The starting design is an 86-residue minibinder, rich in β-strands, that sits edge-on against a DUF4399 domain-containing protein from Betaproteobacteria. Everything said here about structures and binding comes from computational prediction, not from measurement.

Target sequence: MKLPLPVLRYLIIPFFVQTLSIARADDHDAHSLPAISAEPAAQLFVDAPLPGPLAKGLVVVPFRTEHAKIVPVYGEAATHVVPRISHLHITLDHASWHWLQTNDEPIVIQGLSHGPHQLMVELADANHHQLAMQTVGFAIP

Starting design: MKFKFKFNFKDYESELEFERDDKDFFEFQFMFLFDDGQPVQIQIRFEDGKVDVEVDGADDVDIIVDGNKVKIKIDDDNEVEVELNQ

The predicted pose of the binder on its target:
Amino acid sequence: MKLPLPVLRYLIIPFFVQTLSIARADDHDAHSLPAISAEPAAQLFVDAPLPGPLAKGLVVVPFRTEHAKIVPVYGEAATHVVPRISHLHITLDHASWHWLQTNDEPIVIQGLSHGPHQLMVELADANHHQLAMQTVGFAIP
Amino acid sequence: MKFKFKFNFKDYESELEFERDDKDFFEFQFMFLFDDGQPVQIQIRFEDGKVDVEVDGADDVDIIVDGNKVKIKIDDDNEVEVELNQ
């Protein structure tokens, strides 16, 4: 059985909006306390590609997050949901575009050329603001 | 449940196996990057005995679902096959 032609859902979201030069003290309001509704800062942990698949040109990158759930849910209203809703932005080799990872299974990439490569893996909230970032380097044999 | 993926890219063949047992559904997502074409993202979802495949970035992808096996042919040199075993 063949499925119908896929609906094109190619989403390019330019990562930009805000510089770190903006004072963030207001986000950490010193009055403070108890942050009962506040979640701890989201964290992203990205592993090196699995060596077995990599030896055959298949890139498999496990990752995990803390205080952020990876799901394909978007929009300003979703940024207020607890537990925090998030997804990944993945950029290969400093490309001007990225793609989204929307579940917590490993990142899988096929077709890369021989030689060195770099992934930039960004954890983003439901409104596409960066929460955390890791860079992973590897080489295709 | 075991999911066995076989990736064929040009002259390369790779296998990847996942074992998952704690979810109501399983979803896998992978990216094919071509030298002279648009990137292709493929998403495969297994839920309640059904298989749904979504493909972004390619116009004419052959998808064959046969029981516990899904075969996705992107072009003559690029194919993904996944088999679900219990």
């Amino acid at each position: 059985m063949k499925l119908p032609l896929p609906v094109l859902r190619y989403l390019i979201i330019p990562f930009f909006v805000q510089t770190l030069s903006i004072a963030r003290a207001d986000d950490h309001d010193a009055h403070s306390l108890p942050a009962i509704s506040a979640e701890p800062a989201a964290q992203l942990f990205v592993d090196a590609p699995l060596p077995g698949p990599l030896a055959k040109g298949l890139v498999v990158v496990p990752f995990r997050t803390e205080h952020a759930k990876i799901v394909p849910v978007y929009g300003e209203a979703a940024t207020h949901v607890v537990p925090r809703i998030s997804h990944l932005h993945i950029t290969l080799d400093h490309a001007s575009w990225h793609w989204l990872q929307t579940n917590d299974e490993p990142i899988v990439i096929q077709g890369l050329s021989h030689g060195p490569h770099q992934l930039m893996v960004e954890l983003a909230d439901a409104n596409h603001h960066q929460l955390a970032m890791q860079t992973v380097g590897f080489a295709i044999p | 449940m075991k999911f066995k993926f076989k990736f064929n890219f040009k002259d390369y063949e790779s296998e990847l196996e996942f074992e998952r047992d704690d979810k109501d559904f399983f979803e896998f997502q992978f990216m094919f990057l071509f030298d002279d074409g648009q990137p292709v993202q493929i998403q495969i979802r297994f839920e309640d005995g059904k298989v749904d495949v979504e493909v972004d970035g390619a116009d004419d992808v052959d998808i064959i679902v046969d029981g516990n096996k899904v075969k996705i042919k992107i072009d003559d040199d690029n194919e993904v096959e996944v088999e679900l075993n219990q």

The binder's third strand pairs with a target strand, Met31 and Leu33 making backbone hydrogen bonds to the target's Val108 and Gln110. Leu33 also rests among the target's Leu92, Trp97, Ile109 and Leu112. Nearby, the binder's Phe7, Leu16 and Phe30 cover a greasy patch formed by target Leu58, Val60 and Val108. The polar contacts include binder Gln29 with target Thr102, and salt bridges from binder Arg20 and Lys23 to target Glu105.

The first trial, L33S + Q41K + D56W, is predicted to be deleterious. Binder Ser33 keeps its backbone pairing with target Gln110 but is too small to fill the hydrophobic pocket, which is the likeliest cost. The binder's Lys41 still bonds to the backbone of target Leu100, and its Trp56 finds target Leu11 in a shifted pose.

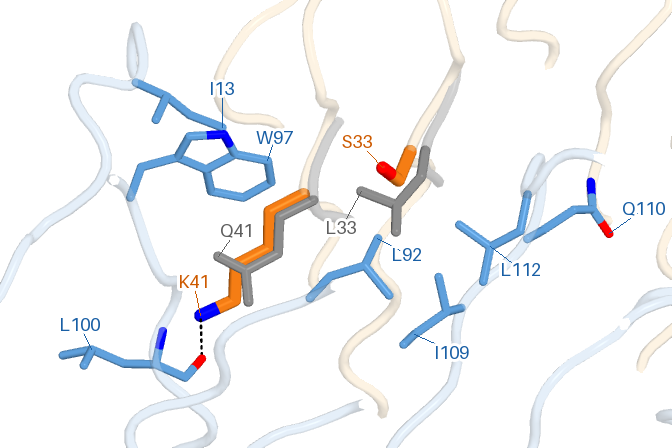
L33S and Q41K near target Leu92, Trp97, Leu100, Ile109 and Leu112, with the old binder laid onto the new pose, old side chains gray, new ones orange and target residues blue. Each close-up shows one of several predicted models, with close polar atoms joined by dashes; the text follows the consensus of the predictions, so the two can differ.

With F7Q + F28M + D56N, predicted affinity is lower. Binder Gln7 gains a hydrogen bond to target Gln110 but gives up the ring's contact with Val108. Met28 loses its predecessor's packing on target Glu105, and Asn56 only grazes the target. Losing either aromatic ring could be responsible.

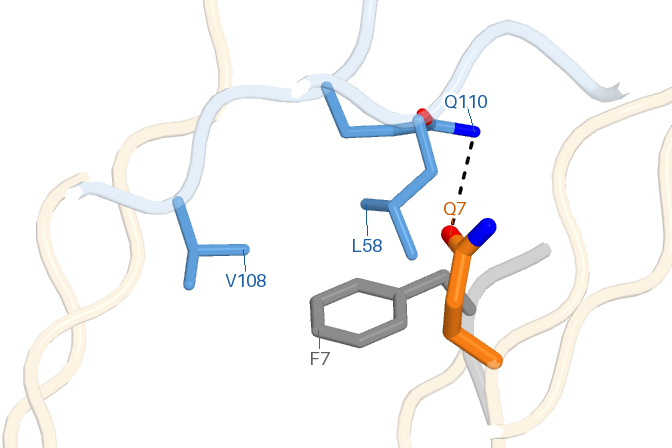
F7Q with target Leu58, Val108 and Gln110.

Q29K + A58V is inferior to the start by the score. Binder Gln29 lay against target Gln101 and bonded to Thr102, whereas lysine bonds only to the Leu100 backbone, which binder Gln41 releases. Position 58 of the binder makes no lasting contact either way, so the rearrangement around 29 is the more plausible cause.

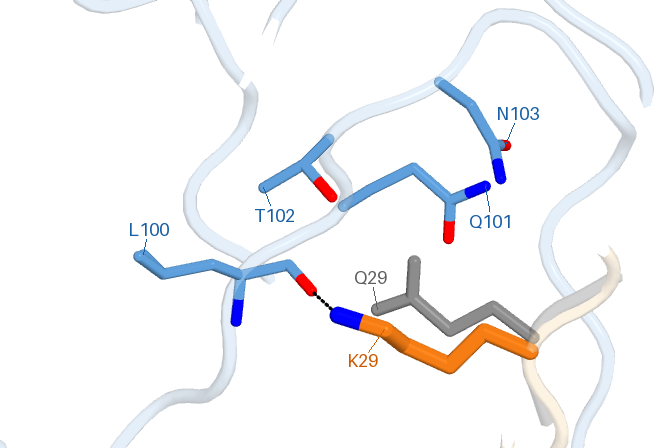
Q29K beside target Leu100, Gln101, Thr102 and Asn103.

The calculation strongly disfavors L16G + M31L. Glycine strips away the binder side chain that covered target Leu58 and Val60, and as the pose moves, binder Leu33 slips off target Leu92 and Ile109. Leu31 keeps the strand pairing and touches both Trp97 and Trp99 of the target. That points to the glycine, which is also a poor strand former.

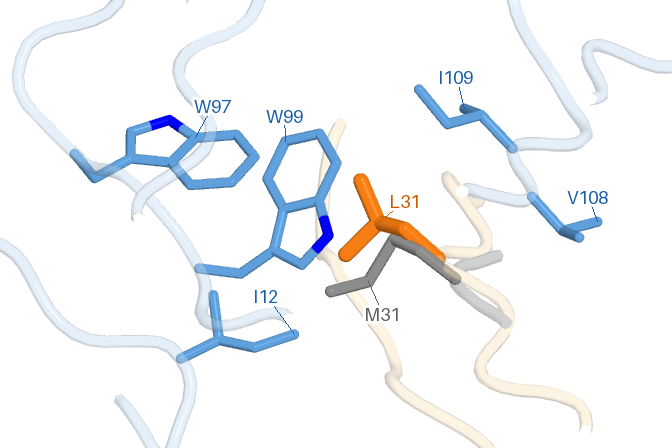
M31L with target Ile12, Trp97, Trp99, Val108 and Ile109.

L16K + Q41A is predicted to destabilize the complex severely. No reliable pose emerges, so there are no new contacts to read. Presumably a charge suits the target's Leu58 and Val60 poorly, although alanine at binder position 41 also cannot make glutamine's side-chain hydrogen bond.

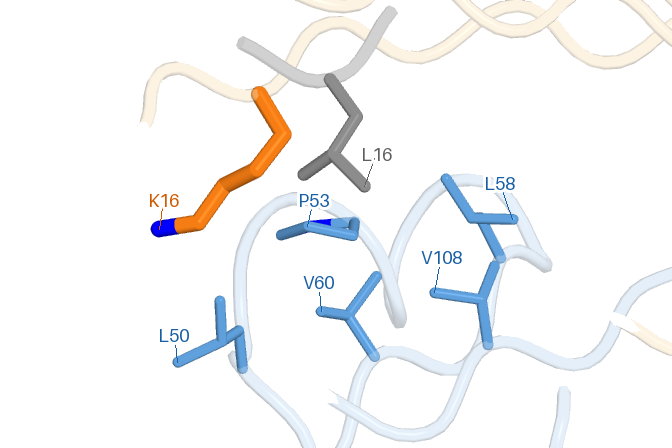
L16K and target Leu50, Pro53, Leu58, Val60 and Val108.

Predicted affinity is also much lower for Q29E + Q41N. Binder Glu29 merely brushes the target segment from Trp99 to Asn103, and the shorter Asn41 no longer bonds to target Leu100. Glutamate cannot donate a side-chain hydrogen bond as glutamine does, and losing these polar links together may explain the result.

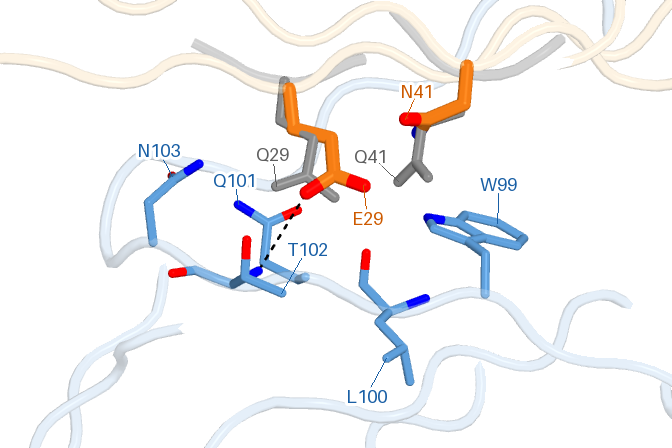
Q29E and Q41N along target Trp99 to Asn103.

Next comes Q29P + F32L + D62L, which is predicted to be highly deleterious. Binder Pro29 loses the bonding to target Thr102 and, lacking a backbone NH, probably distorts the pairing strand. The other mutations look milder: Leu32 still lies on target Gln110, and position 62 stays clear of the interface.

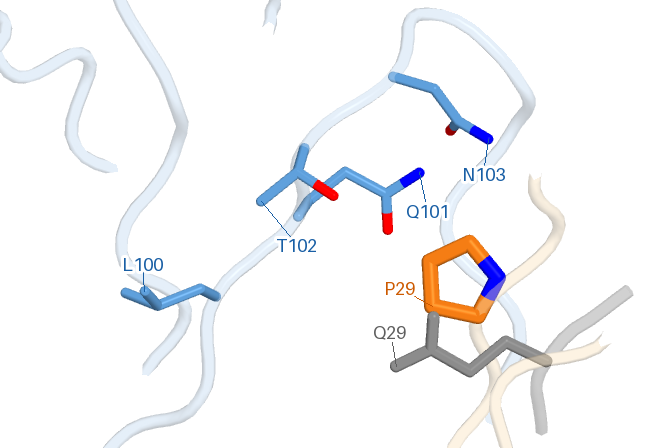
Q29P near target Leu100, Gln101, Thr102 and Asn103.

By the score, E27D + D56K is far inferior. Binder Asp27 keeps the backbone bond to target Asn103 and even adds hydrogen bonding and packing there, while the binder's new Lys56 has no stable partner. The pose shifts and binder Ser14 loses its bond to the backbone of the target's own Lys56, but the contacts do not explain so large a drop.

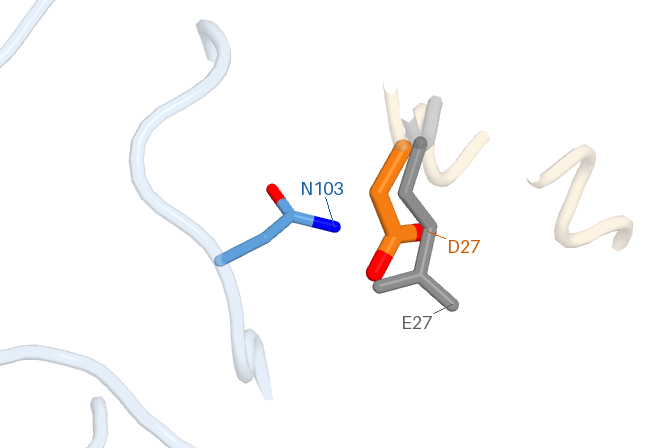
E27D next to target Asn103.

Y12R + E27I is predicted to be beneficial and replaces the start as the best design so far. Binder Ile27 packs against target Asn103 in place of the backbone bond, and Arg12, like the tyrosine, only skims the target near Lys56. Isoleucine favors strands and removes a negative charge near the target's acidic Asp104 and Glu105, either of which might help. The binder's Gln29 and Gln41 lose their bonds to target Thr102 and Leu100, so those bonds are evidently dispensable in this new pose.

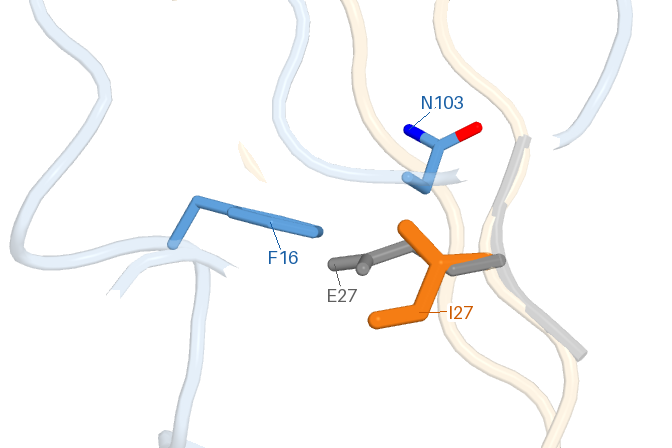
E27I with target Phe16 and Asn103, the old binder laid onto the new pose.

Adding F26Y + L33F gives higher predicted affinity, and both mutations are carried forward. Binder Phe33 meets the same target residues as the leucine did, Leu92, Trp97, Trp99, Ile109 and Leu112, with the backbone pairing intact. Tyr26 makes no persistent contact, so a fuller, aromatic fit in the pocket is the natural reading, though binder Ser14 also gains a bond to target Gln110.

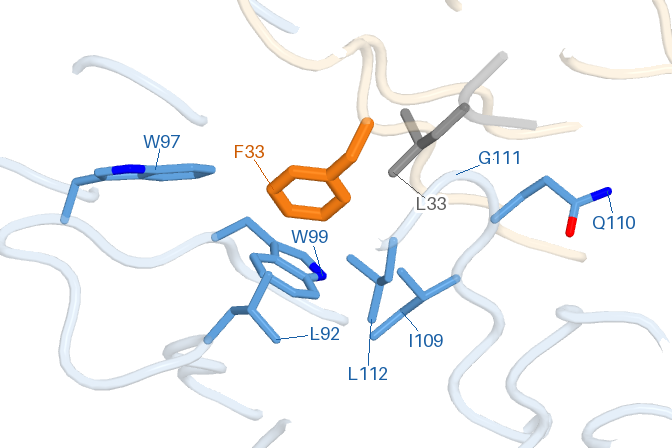
L33F among target Leu92, Trp97, Trp99 and Ile109 to Leu112.

F7P + R12N + E54Q is disfavored relative to this new best, which stays in place. Binder Pro7 still touches target Leu58, but proline fits badly in a strand. Phe5 moves onto target Leu58 and Val108, while Ser14 loses its hold on Leu58 and Gln110. The binder's Asn12 and Gln54 have little or no contact, so the proline is the main suspect.

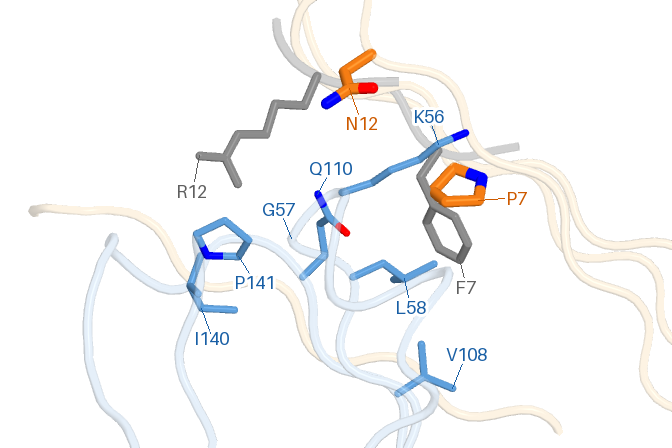
F7P and R12N with target Lys56, Gly57, Leu58, Val108, Gln110, Ile140 and Pro141.

The calculation is indifferent to F30I + D62E, and the pair is not kept. Binder Ile30 covers target Val108 as phenylalanine did, and position 62 remains out of contact. The site seems not to need a ring.

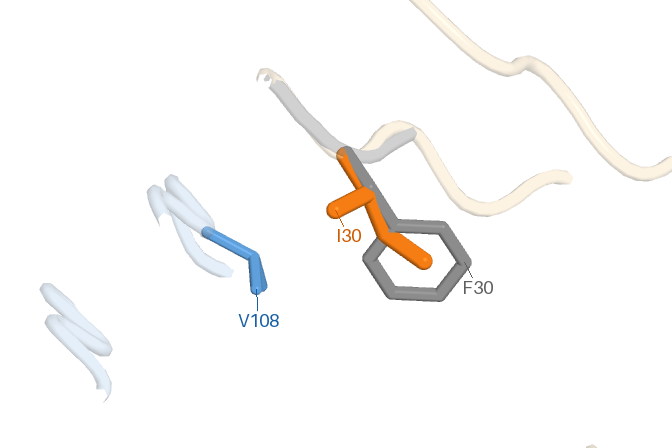
F30I against target Val108.

Q29D + F30M is likewise predicted to be neutral and is set aside. Binder Met30 is another adequate partner for target Val108. Asp29 exchanges glutamine's contacts with target Leu100 and Gln101 for a hydrogen bond to Asn103. An acid is therefore tolerable at 29 in this background, perhaps because it finds a partner, which Glu29 did not.

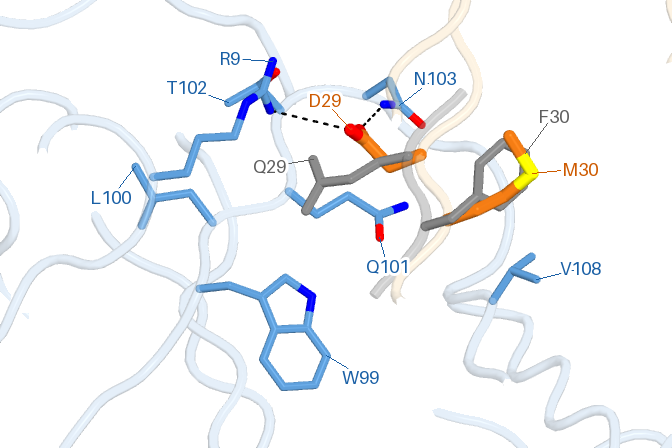
Q29D and F30M with target Arg9, Trp99 to Asn103, and Val108.

F28W + M31Q + P39V is predicted to stabilize the complex and becomes the best design so far. Binder Trp28 offers a broader ring to target Glu105. Gln31 preserves the backbone pairing and the contact with target Trp99, trading Trp97 for Ile109, while Val39 stays on Trp97 and may suit its strand better than proline. In the adjusted pose, binder Lys10 reaches target Gly111 and Leu16 reaches Pro53. The gain cannot be assigned to any one mutation.

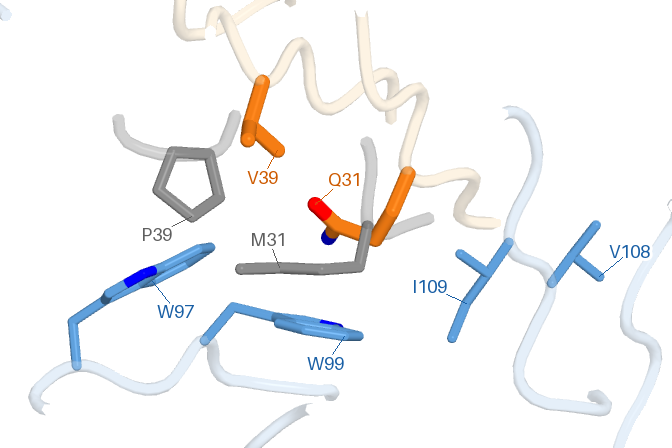
M31Q and P39V with target Trp97, Trp99, Val108 and Ile109.

Predicted affinity is essentially unchanged by F18Y + E47D + E54Q, so none is retained. Binder Tyr18 adds target Leu50 to its contact with Pro106, but Leu16 comes away from Pro53, Leu58 and Val108. Gln54 forfeits the salt bridge that Glu54 had by now formed with target Arg9, and position 47 touches nothing. Gains and losses may simply cancel.

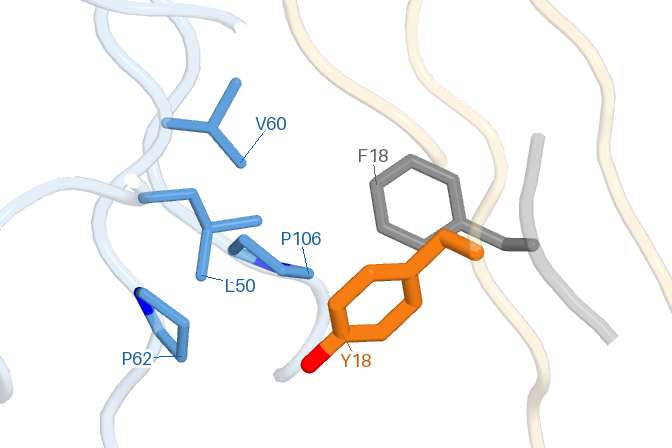
F18Y near target Leu50, Val60, Pro62 and Pro106.

F7L + V39T + E47I is level with the best design so far by the score, and is dropped. Binder Leu7 only just reaches target Leu58, where phenylalanine covered both Leu58 and Gln110. Thr39, shaped like valine, stays on target Trp97, and Ile47 makes no contact. New polar links, including binder Lys23 to target Asp104, may make up for the thinner packing.

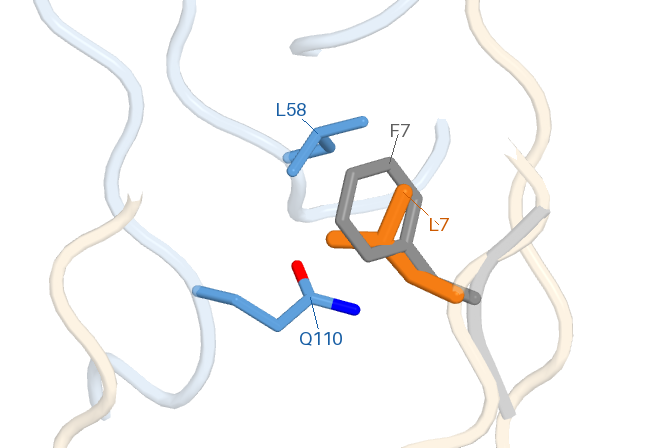
F7L with target Leu58 and Gln110.

F30I + D52E is predicted to be neutral, leaving the best design as it is. Isoleucine at binder position 30 again serves for target Val108, and Glu52 gives up only a glancing contact with target Tyr10. Binder Lys10 leaves target Gly111 while Lys23 gains a salt bridge to Asp104, with no apparent net effect.

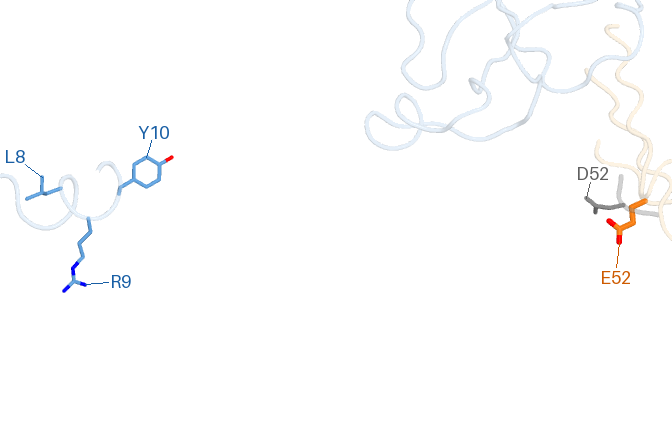
D52E near target Leu8, Arg9 and Tyr10.

E15D + R45Y is neither favored nor disfavored by the calculation and is not adopted. Binder position 15 hardly meets target Leu58 with either acid. Tyr45 makes a new contact with target Leu11, but this addition near the target's N-terminus seems to be worth little.

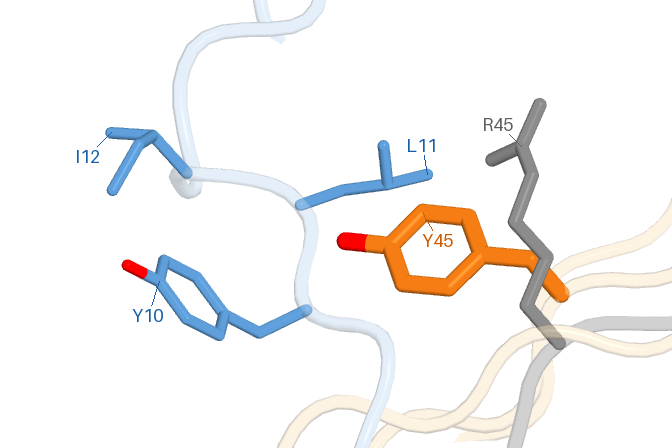
R45Y beside target Tyr10, Leu11 and Ile12.

The overall best design thus carries Y12R + F26Y + E27I + F28W + M31Q + L33F + P39V. It is far superior to the start by the score, and its interface is predicted with confidence.

Final design: MKFKFKFNFKDRESELEFERDDKDFYIWQFQFFFDDGQVVQIQIRFEDGKVDVEVDGADDVDIIVDGNKVKIKIDDDNEVEVELNQ

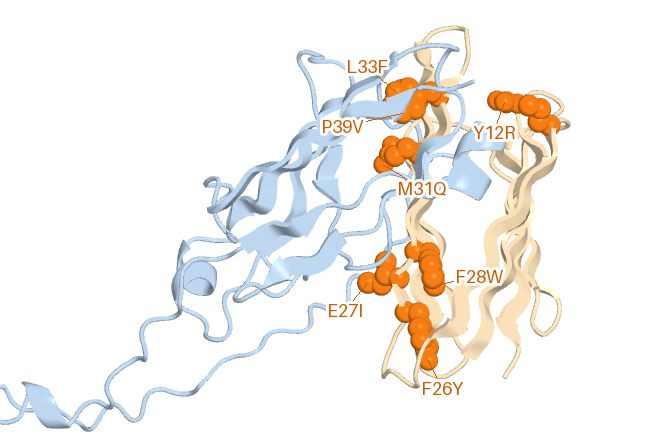
The whole final complex, with the target pale blue, the binder pale orange and the side chains that differ from the start as orange spheres.

For this target, the predictions favor a binder strand that pairs through positions 31 and 33 with the target's Val108 and Gln110, with hydrophobic packing on both sides. Position 33 wants a large nonpolar side chain, phenylalanine being the best tried, for the pocket lined by target Leu92, Trp97, Trp99, Ile109 and Leu112. Position 16 is best left as leucine over target Leu58 and Val60. Position 30 accepts phenylalanine, isoleucine or methionine against target Val108, and position 7 does well with phenylalanine or leucine near Leu58.

Around that core, the favored combination has binder Ile27 on target Asn103, Trp28 on Glu105, Gln31 on Trp99 and Val39 on Trp97. It keeps the basic Arg20 and Lys23 facing target Glu105, and a hydrogen-bonding glutamine at 29, where aspartate is also tolerated.

The calculations argue against proline at binder positions 7 and 29, glycine or lysine at 16, and serine at 33. They also suggest caution with glutamine at 7, aspartate at 27, lysine or glutamate at 29, and replacements at 41 or 56, although each was tried only alongside other mutations. Extra contacts with the target's N-terminal segment bring no clear predicted gain.